# Minibinder changes against cytokinin riboside 5'-monophosphate phosphoribohydrolase

The target was cytokinin riboside 5'-monophosphate phosphoribohydrolase.

Target sequence: MYKNICFFCGSNSGLDNTFTEQTRKLIRYIKNNNYNIVYGGGKIGLMGVVAEEGMKQGVEVTGIMPKFLIDKEIGNDEISRLIEVRNMSERIQEMLRISEGFVVLPGGFGTYEEFFEILSWSQMGLHKKPIGLLNINGFFNPLEKLLEGCINSGFAPKENMNLFILEDDPEKLMKKMQNFHHTMPNKYVN

Starting binder: MRRRRVYISLPPDEDDDGNITYTFILADDDGVLASYELTVNIYDEGSWDRVREAFEEFRRRVR

In silico complex, binder last:
């Protein structure tokens, strides 16, 4: 049984060829380990790279996109299949339903929104799936410091840093995701 | 010639027992040309594989 990995990433490719190169390297690892791809269904930026490399490698690529974006012809029609949903909330719910893990690549505000939504759901125990950030060129270093800041100021328990995986190497990231165990230690006092 | 597309539409939320219905659609600019509904239970192992396989059969038949 093949597992789906859902990708959150930018609609731009960034200014450094390394973003694209490391993304393709990760997708080749996906192929070599018999995963399939779920993503937002777009055709440009790193989203486009994920889909293009996935299809080139013979990986099944499923896009999930709300009708209003499909009606604007933003959807990628060169992938294995496109699932139309009614809105953005149903998009991420279906992504969660059919995916066994999430990979976050560099992107803009929408990518951070998606990351924080699945991170928050994991914190609440609404899912127990691995969340991996591929830290190309240190892109997520400021995000790590932001999250540590929440803990250091007393707004989140330190165990929340265990809800996600941050690695700069695609193979190491995926291996850690494969070995991920979601554990919510009991923090309540009597 | 009107541009045709084949896709999956995800209708309303699952029922209380976890059943969800996917609608496979062939459409053009004027509307739906063909459709097929498949209901799966999200708690059944392999439910996504059934959706995927059934969609490929639909796409083949409407080609």
């Amino acid at each position: 049984m093949y597992k789906n990995i859902c990708f959150f990433c930018g609609s731009n490719s960034g200014l450094d060829n390394t973003f694209t190169e490391q993304t393709r390297k990760l997708i080749r690892y996906i192929k070599n380990n018999n995963y399939n791809i779920v993503y937002g269904g777009g055709k440009i930026g790193l989203m486009g790279v994920v889909a293009e490399e996935g299809m080139k490698q013979g990986v099944e690529v499923t896009g999930i996109m709300p009708k209003f974006l499909i009606d604007k012809e933003i959807g990628n029609d060169e992938i294995s299949r496109l699932i139309e949903v009614r809105n953005m909330s149903e998009r991420i719910q279906e992504m969660l339903r059919i995916s066994e893990g999430f990979v976050v690549l560099p992107g803009g505000f929408g990518t951070y929104e998606e990351f924080f939504e699945i991170l928050s759901w994991s914190q609440m125990g609404l899912h127990k799936k691995p969340i991996g950030l591929l830290n190309i060129n240190g892109f997520f270093n400021p995000l790590e410091k932001l999250l540590e800041g929440c803990i250091n100021s007393g707004f989140a328990p330190k165990e929340n840093m265990n809800l996600f995986i941050l690695e700069d190497d695609p193979e190491k990231l995926m291996k850690k995701m494969q070995n991920f165990h979601h554990t919510m230690p009991n923090k309540y006092v009597n | 010639m009107r541009r045709r597309r084949v896709y999956i539409s995800l209708p309303p939320d699952e029922d209380d027992d976890g059943n969800i219905t996917y609608t496979f659609i062939l459409a053009d600019d004027d509307g739906v040309l063909a459709s097929y509904e498949l209901t799966v239970n999200i708690y059944d192992e392999g439910s996504w594989d059934r959706v995927r396989e059934a969609f490929e059969e639909f796409r083949r038949r409407v080609r």

All structures and binding effects described here were computed, and none were measured.

## Round 1: proline 11 to aspartate

The proline 11 to aspartate variant was predicted to bind far less well than the starting design, which remained the reference. The binder's Pro11 sat in a loop without a lasting target contact, and the variant could not be placed reliably on the target. No lost contact accounted for this.

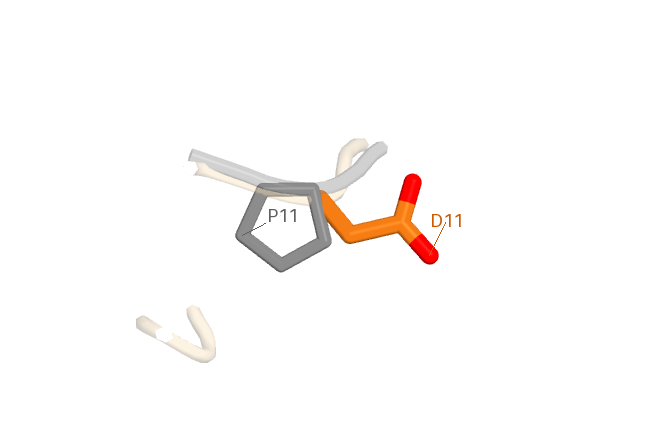
Proline 11 to aspartate, overlaid on the earlier pose, with the old side chain gray, the new one orange and no target residue (otherwise blue) near enough to draw. Dashes in these pictures mark polar contacts in a single prediction; a bond that most other predictions lack is treated as absent in the text.

## Round 2: arginine 5 to glutamate

Changing arginine 5 to glutamate made the binder stick much less tightly in the prediction, and the reference stood. Arg5, on the binder's first strand, had only grazed target Ile70. Reversing its charge left the binding position uncertain, which so faint a contact did not explain.

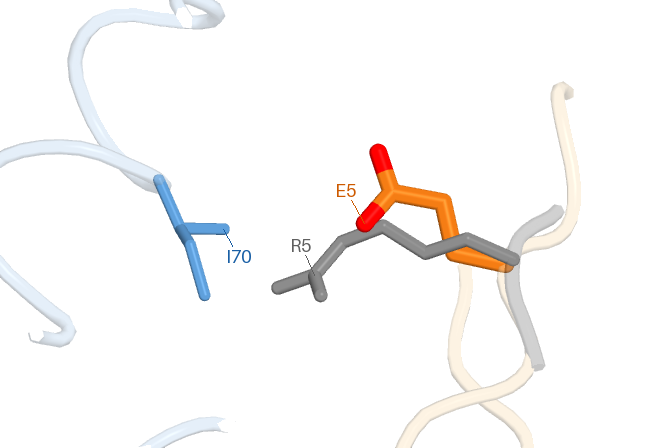
Arginine 5 to glutamate, overlaid on the earlier pose, beside target Ile70.

## Round 3: arginine 3 to proline

The computed call for arginine 3 to proline was essentially no change in binding, and it was not adopted. In a loop near the binder's N-terminus, Arg3 brushed target Asp77, while proline made no persistent contact. That touch appeared dispensable.

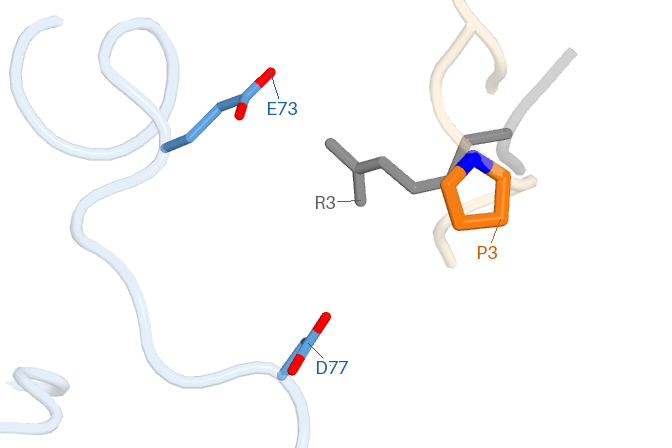
Arginine 3 to proline, with target Glu73 and Asp77.

## Round 4: phenylalanine 55 to aspartate

The phenylalanine 55 to aspartate variant was predicted to bind far better and became the reference. On the binder's helix, Phe55 had rested against target Arg81. Aspartate kept that packing and added a salt bridge, so opposite charge probably suited the arginine better than an aromatic ring alone. The gain came even though binder Glu56 gave up its own bridge to Arg81 and lay near the like-charged target Glu60.

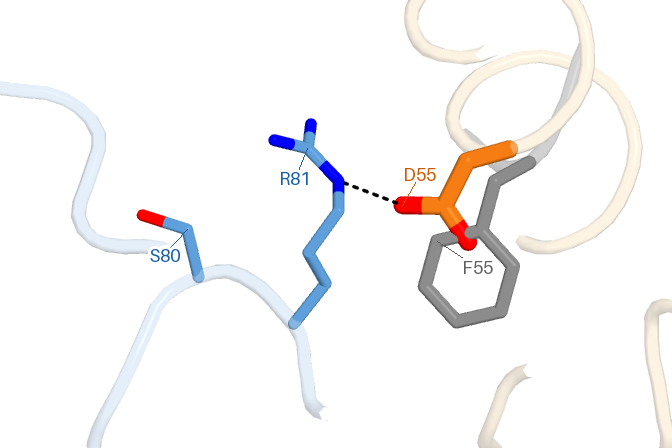
Phenylalanine 55 to aspartate, with target Ser80 and Arg81.

## Round 5: serine 9 to lysine

Serine 9 to lysine greatly loosened the modelled grip and was dropped. Ser9, on the binder's first strand, lightly touched target Glu84. Although lysine could in principle pair with that acid, no dependable bound arrangement emerged, and the contacts offered no reason.

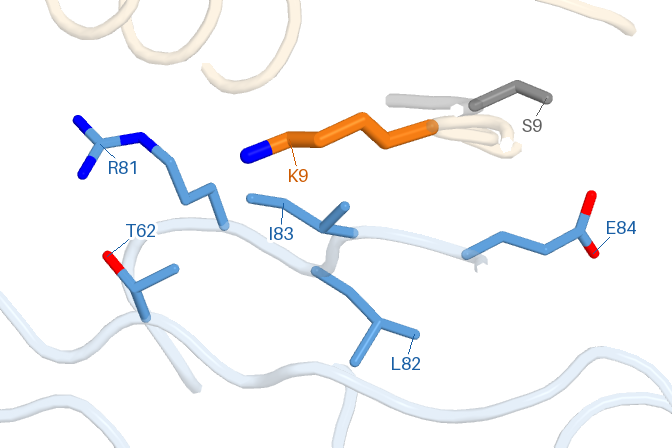
Serine 9 to lysine, overlaid on the earlier pose, with target Thr62 and Arg81 through Glu84.

## Round 6: arginine 5 to lysine

For arginine 5 to lysine, predicted binding was about level, so the reference was unchanged. The binder lost its glancing contact with target Ile70 at no apparent cost. Together with round 2, this suggested that charge mattered more here than the contact did.

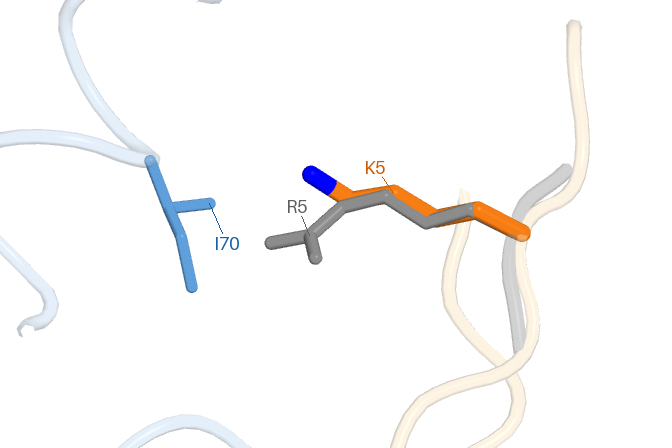
Arginine 5 to lysine, with target Ile70.

## Round 7: arginine 52 to tyrosine, aspartate 55 to asparagine

The variant combining arginine 52 to tyrosine with aspartate 55 to asparagine was expected to bind far worse and was discarded. On the binder's helix, Arg52 had formed a salt bridge with target Glu60 despite lying near target Arg81, which Asp55 bridged. The neutral replacements yielded no trustworthy pose. Losing the charge pairs was a plausible cause, though neither change was isolated.

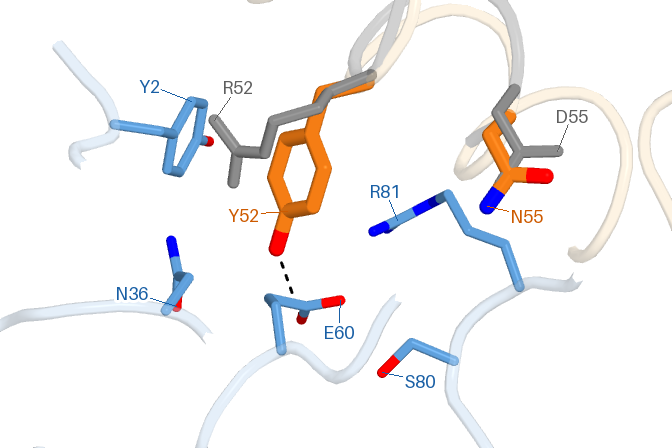
Arginine 52 to tyrosine and aspartate 55 to asparagine, with target Tyr2, Asn36, Glu60, Ser80 and Arg81.

## Round 8: aspartate 55 to isoleucine, glutamate 56 to tryptophan

Together, aspartate 55 to isoleucine and glutamate 56 to tryptophan sharply weakened predicted binding, and neither was kept. The binder's placement became unclear. Removing Glu56 might have eased repulsion from target Glu60, but the pair also stripped the helix of its acidic partners for target Arg81, which may have mattered more.

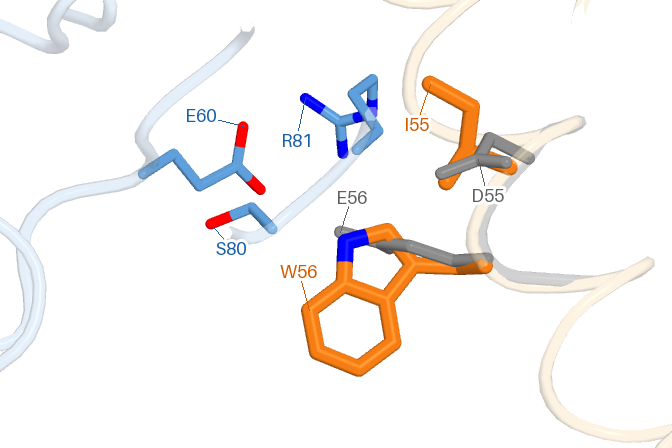
Aspartate 55 to isoleucine and glutamate 56 to tryptophan, overlaid on the earlier pose, with target Glu60, Ser80 and Arg81.

## Round 9: proline 11 to aspartate

The computed call for proline 11 to aspartate was this time a gain, and the variant became the reference. Neither residue held a steady target contact, but neighbouring binder Pro12 now packed against target Glu90, perhaps because the loop had shifted. The only sequence difference from round 1 was binder Asp55, so the effect evidently depended on the background.

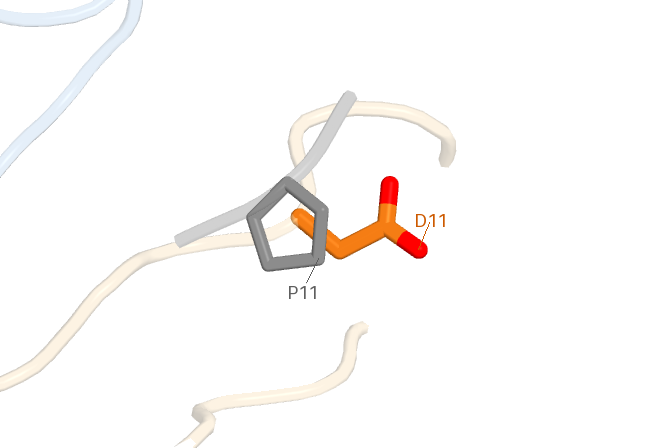
Proline 11 to aspartate, with no target residue near enough to draw.

## Round 10: tyrosine 22 to alanine

The tyrosine 22 to alanine variant was predicted to be a much poorer binder and was set aside. From the binder's second strand, Tyr22 had both packed against and hydrogen-bonded to Glu94 on a target helix. Alanine, lacking the ring and hydroxyl, did neither. Binder Trp48 also lost its packing on target Arg81, and a new hydrogen bond from binder Ser9 to target Glu84 apparently could not compensate.

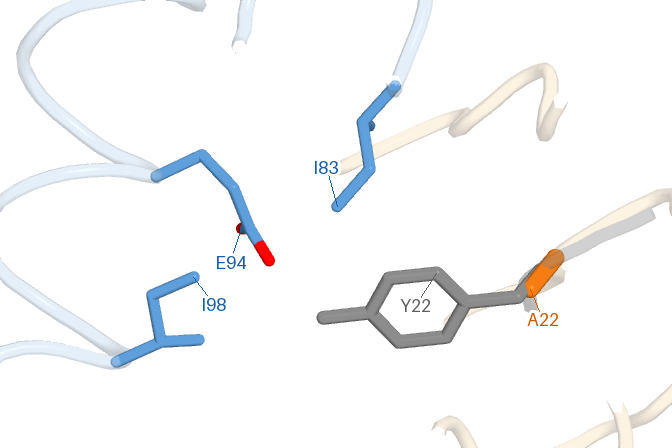
Tyrosine 22 to alanine, with target Ile83, Glu94 and Ile98.

## Round 11: leucine 10 to tyrosine, arginine 52 to leucine, glutamate 56 to methionine

Combining leucine 10 to tyrosine, arginine 52 to leucine and glutamate 56 to methionine made modelled binding far weaker, so the reference stayed. On the binder's first strand, Tyr10 preserved leucine's backbone hydrogen bond to target Glu84 and packing on Val85 and Glu94, and also reached Glu90. Binder Leu52 traded the salt bridge with target Glu60 for packing on Tyr2 and Arg81. Binder Met56 only skimmed the surface, and Trp48 came off target Arg81. The lost bridge was one suspect, but blame could not be assigned.

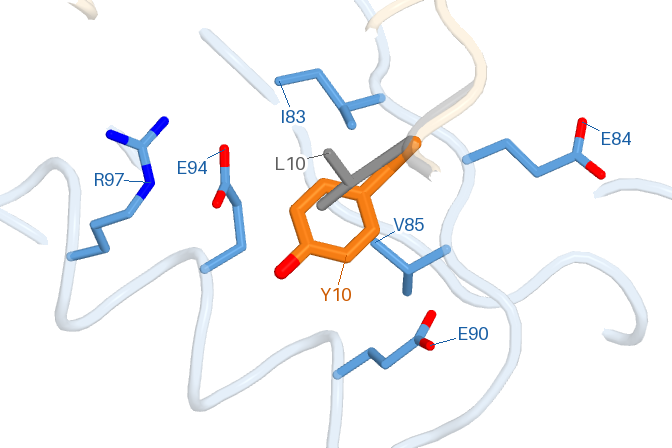
Leucine 10 to tyrosine, with target Ile83, Glu84, Val85, Glu90, Glu94 and Arg97.

## Round 12: serine 9 to lysine, glutamate 14 to proline

Serine 9 to lysine with glutamate 14 to proline gave a predicted gain in binding, and both entered the reference. Binder Lys9 packed against target Glu84, which serine had merely brushed, and binder Ile8 gained packing on target Arg81. Position 14, in the binder's loop, had no lasting contact before or after. Lys9 alone had fared badly in round 5, so Pro14 or the intervening Asp11 may have made the difference.

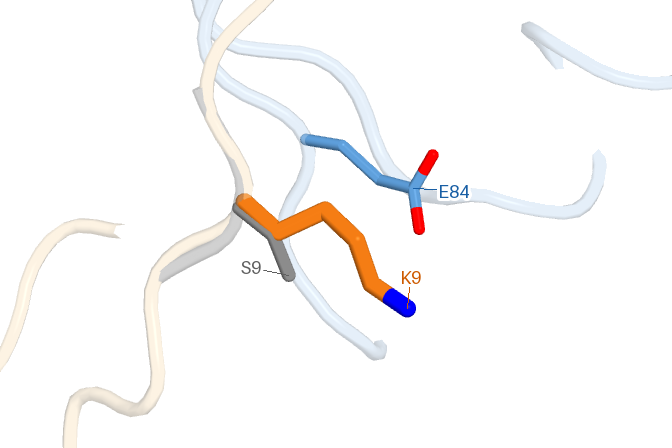
Serine 9 to lysine, with target Glu84.

## Round 13: aspartate 13 to proline, isoleucine 20 to leucine, arginine 59 to lysine

The variant with aspartate 13 to proline, isoleucine 20 to leucine and arginine 59 to lysine was predicted to bind better and became the reference. The binder's loop residue Asp13 had bridged to target Arg86 but sat near the similarly charged Glu90. Proline packed on both, while binder Asp11 settled against target Arg86 and Pro14 against Arg97.

Leu20, on the binder's second strand, grazed target Glu94 and Arg97 as isoleucine had. On the binder's helix, Lys59 kept the hydrogen bond to the backbone of target Ser80, though it approached the positive Arg81. A better-fitting loop with less repulsion was a plausible explanation, but the changes were not separated.

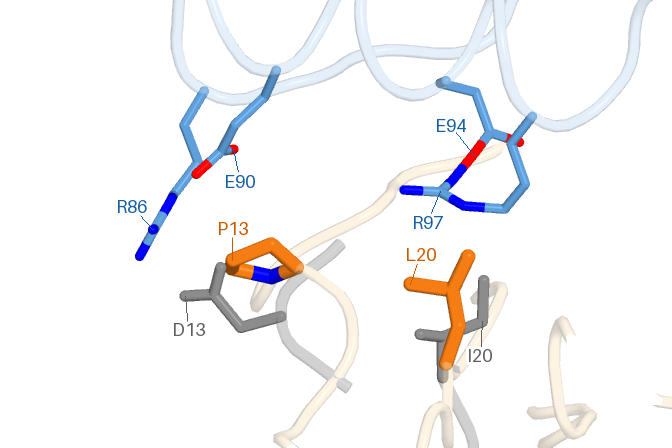
Aspartate 13 to proline and isoleucine 20 to leucine, with target Arg86, Glu90, Glu94 and Arg97.

## Round 14: tyrosine 7 to isoleucine, lysine 59 to arginine

With tyrosine 7 to isoleucine and lysine 59 to arginine, the binder was expected to hold far less tightly, and both were rejected. On its first strand, Tyr7 had lightly touched target Leu82 and Glu84, and isoleucine brushed only Glu84. Binder Arg59 retained the bond to target Ser80. Farther away, binder Asp11 lost its packing and salt bridge with target Arg86, and Pro13 left target Glu90. These loop losses may have mattered, although the local contacts did not explain them.

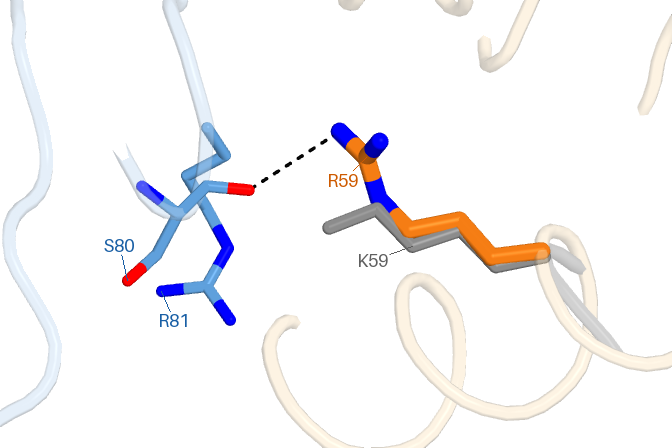
Lysine 59 to arginine, with target Ser80 and Arg81.

## Round 15: tryptophan 48 to leucine

The computed call for tryptophan 48 to leucine was a large loss of binding, leaving the reference in place. From the binder's helix, Trp48 spanned target Thr62, Arg81, Ile83 and Ile98. Leucine kept only Ile98 and picked up Tyr2, suggesting it was too small to cover the patch. Binder Leu10 and Pro13 also shed packing, while Pro12 moved onto target Val85, Arg86 and Glu90.

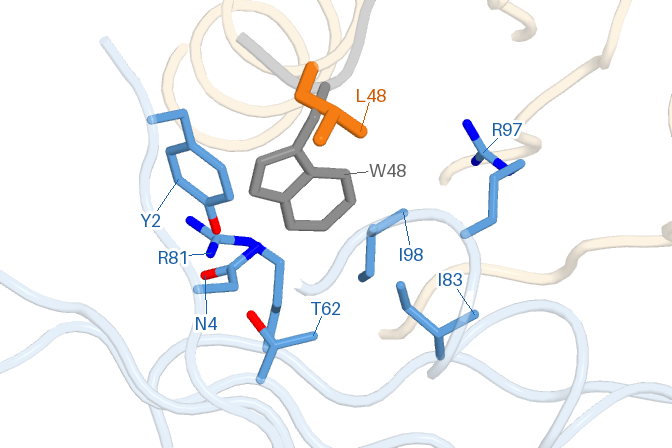
Tryptophan 48 to leucine, with nearby target residues including Tyr2, Thr62, Arg81, Ile83 and Ile98.

## Round 16: tryptophan 48 to glutamate

The tryptophan 48 to glutamate variant was predicted to bind less well and was not retained. Glutamate found no stable target partner, even with Arg81 nearby, and binder Tyr22 left target Glu94 to hydrogen-bond with Arg97. Loss of the broad ring again seemed costly, though the contacts did not explain why glutamate suffered less than leucine.

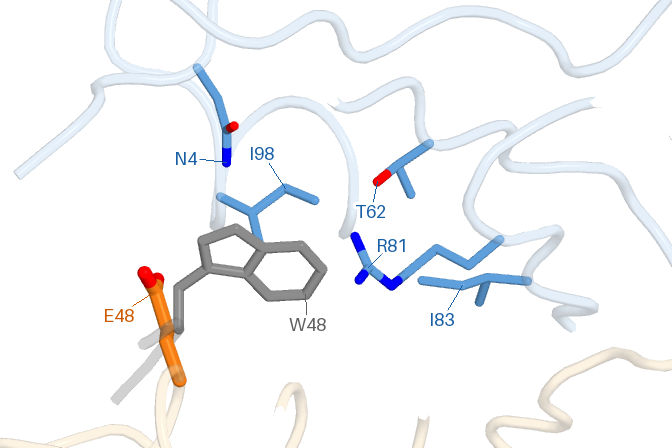
Tryptophan 48 to glutamate, with target Asn4, Thr62, Arg81, Ile83 and Ile98.

## Round 17: aspartate 55 to glutamate

Aspartate 55 to glutamate made the binder stick less tightly in the prediction, so aspartate stayed. Glutamate maintained both the packing and the salt bridge with target Arg81, and like-charge encounters at binder Glu56 and Lys59 even disappeared. The contacts therefore did not explain the decline. The shorter, less flexible acid may simply have fitted better.

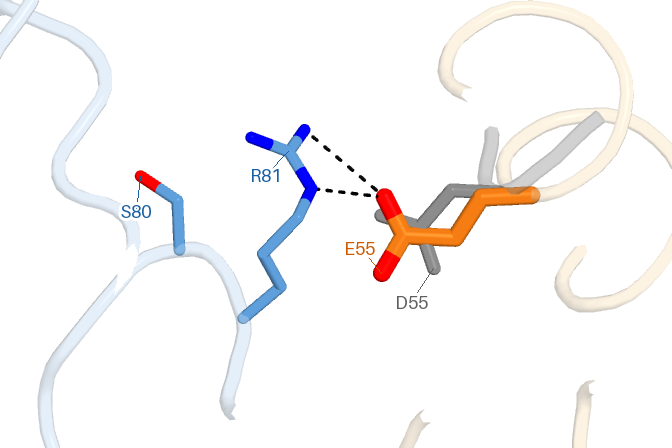
Aspartate 55 to glutamate, with target Ser80 and Arg81.

## Round 18: leucine 26 to tyrosine, tryptophan 48 to methionine, aspartate 55 to phenylalanine

Leucine 26 to tyrosine, tryptophan 48 to methionine and aspartate 55 to phenylalanine together gave a large predicted loss and were not carried forward. Position 26, on the binder's second strand, had no steady target contact either way. Binder Met48 reached only target Ile98, and Phe55 packed on target Arg81 without a salt bridge. Binder Leu10 and Pro13 lost packing too. The result agreed with earlier rounds at positions 48 and 55 without isolating either.

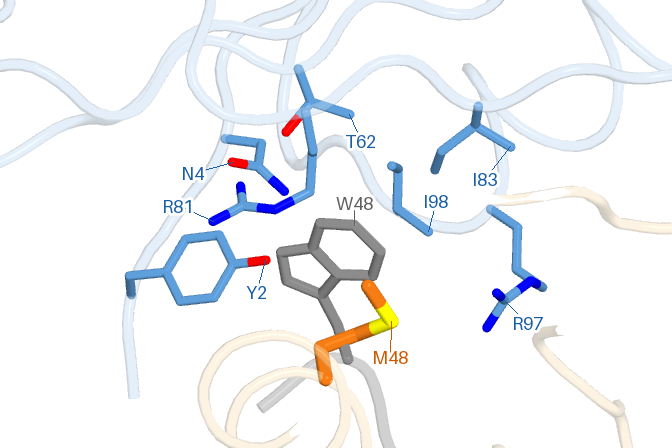
Tryptophan 48 to methionine, with nearby target residues including Thr62, Arg81, Ile83 and Ile98.

## The overall best design

The round 13 reference was the best design, with a confidently modelled interface and far better predicted binding than the start. It carried the new residues Lys9, Asp11, Pro13, Pro14, Leu20, Asp55 and Lys59.

Final binder: MRRRRVYIKLDPPPDDDGNLTYTFILADDDGVLASYELTVNIYDEGSWDRVREADEEFKRRVR

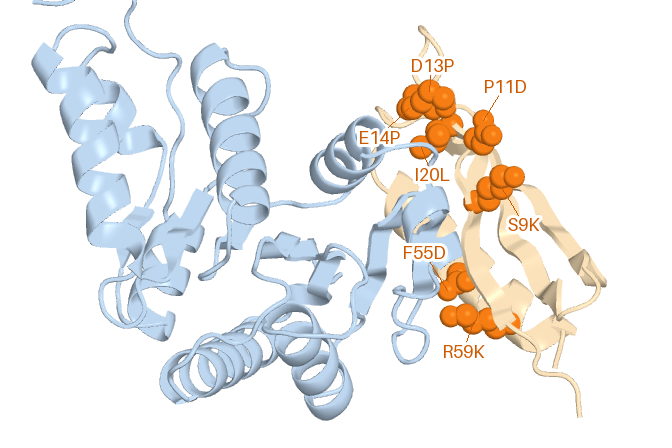
The final complex, with the target pale blue, the binder pale orange and side chains differing from the start as orange spheres.

## What this target wants from a binder

The predictions favored a binder strand paired with the target's strand. Binder Ile8 and Leu10 supplied backbone hydrogen bonds to target Leu82 and Glu84, with their hydrophobic side chains against Ile83 and its neighbours. Alongside, the models preferred tryptophan at binder position 48 to cover target Thr62, Arg81, Ile83 and Ile98, and tyrosine at 22 to pack and hydrogen-bond with target Glu94.

On the binder's helix, they favored a short acid at 55 facing target Arg81, which Glu56 also bridged in the final model. Binder Arg52 paired with target Glu60, and Lys59 bonded to the backbone of target Ser80. In the binder's loops, Asp11 bridged target Arg86, Pro13 rested on Arg86 and Glu90, and Pro14 and Ile42 packed on Arg97. Several of these roles were never tested singly.

The predictions argued against shrinking binder Trp48 or Tyr22, lengthening Asp55, placing an acid at position 5, or making combined changes that removed the helix's charge pairs. They also cautioned against judging a change in only one background, since Asp11 and Lys9 each scored poorly at first yet belonged to the best design.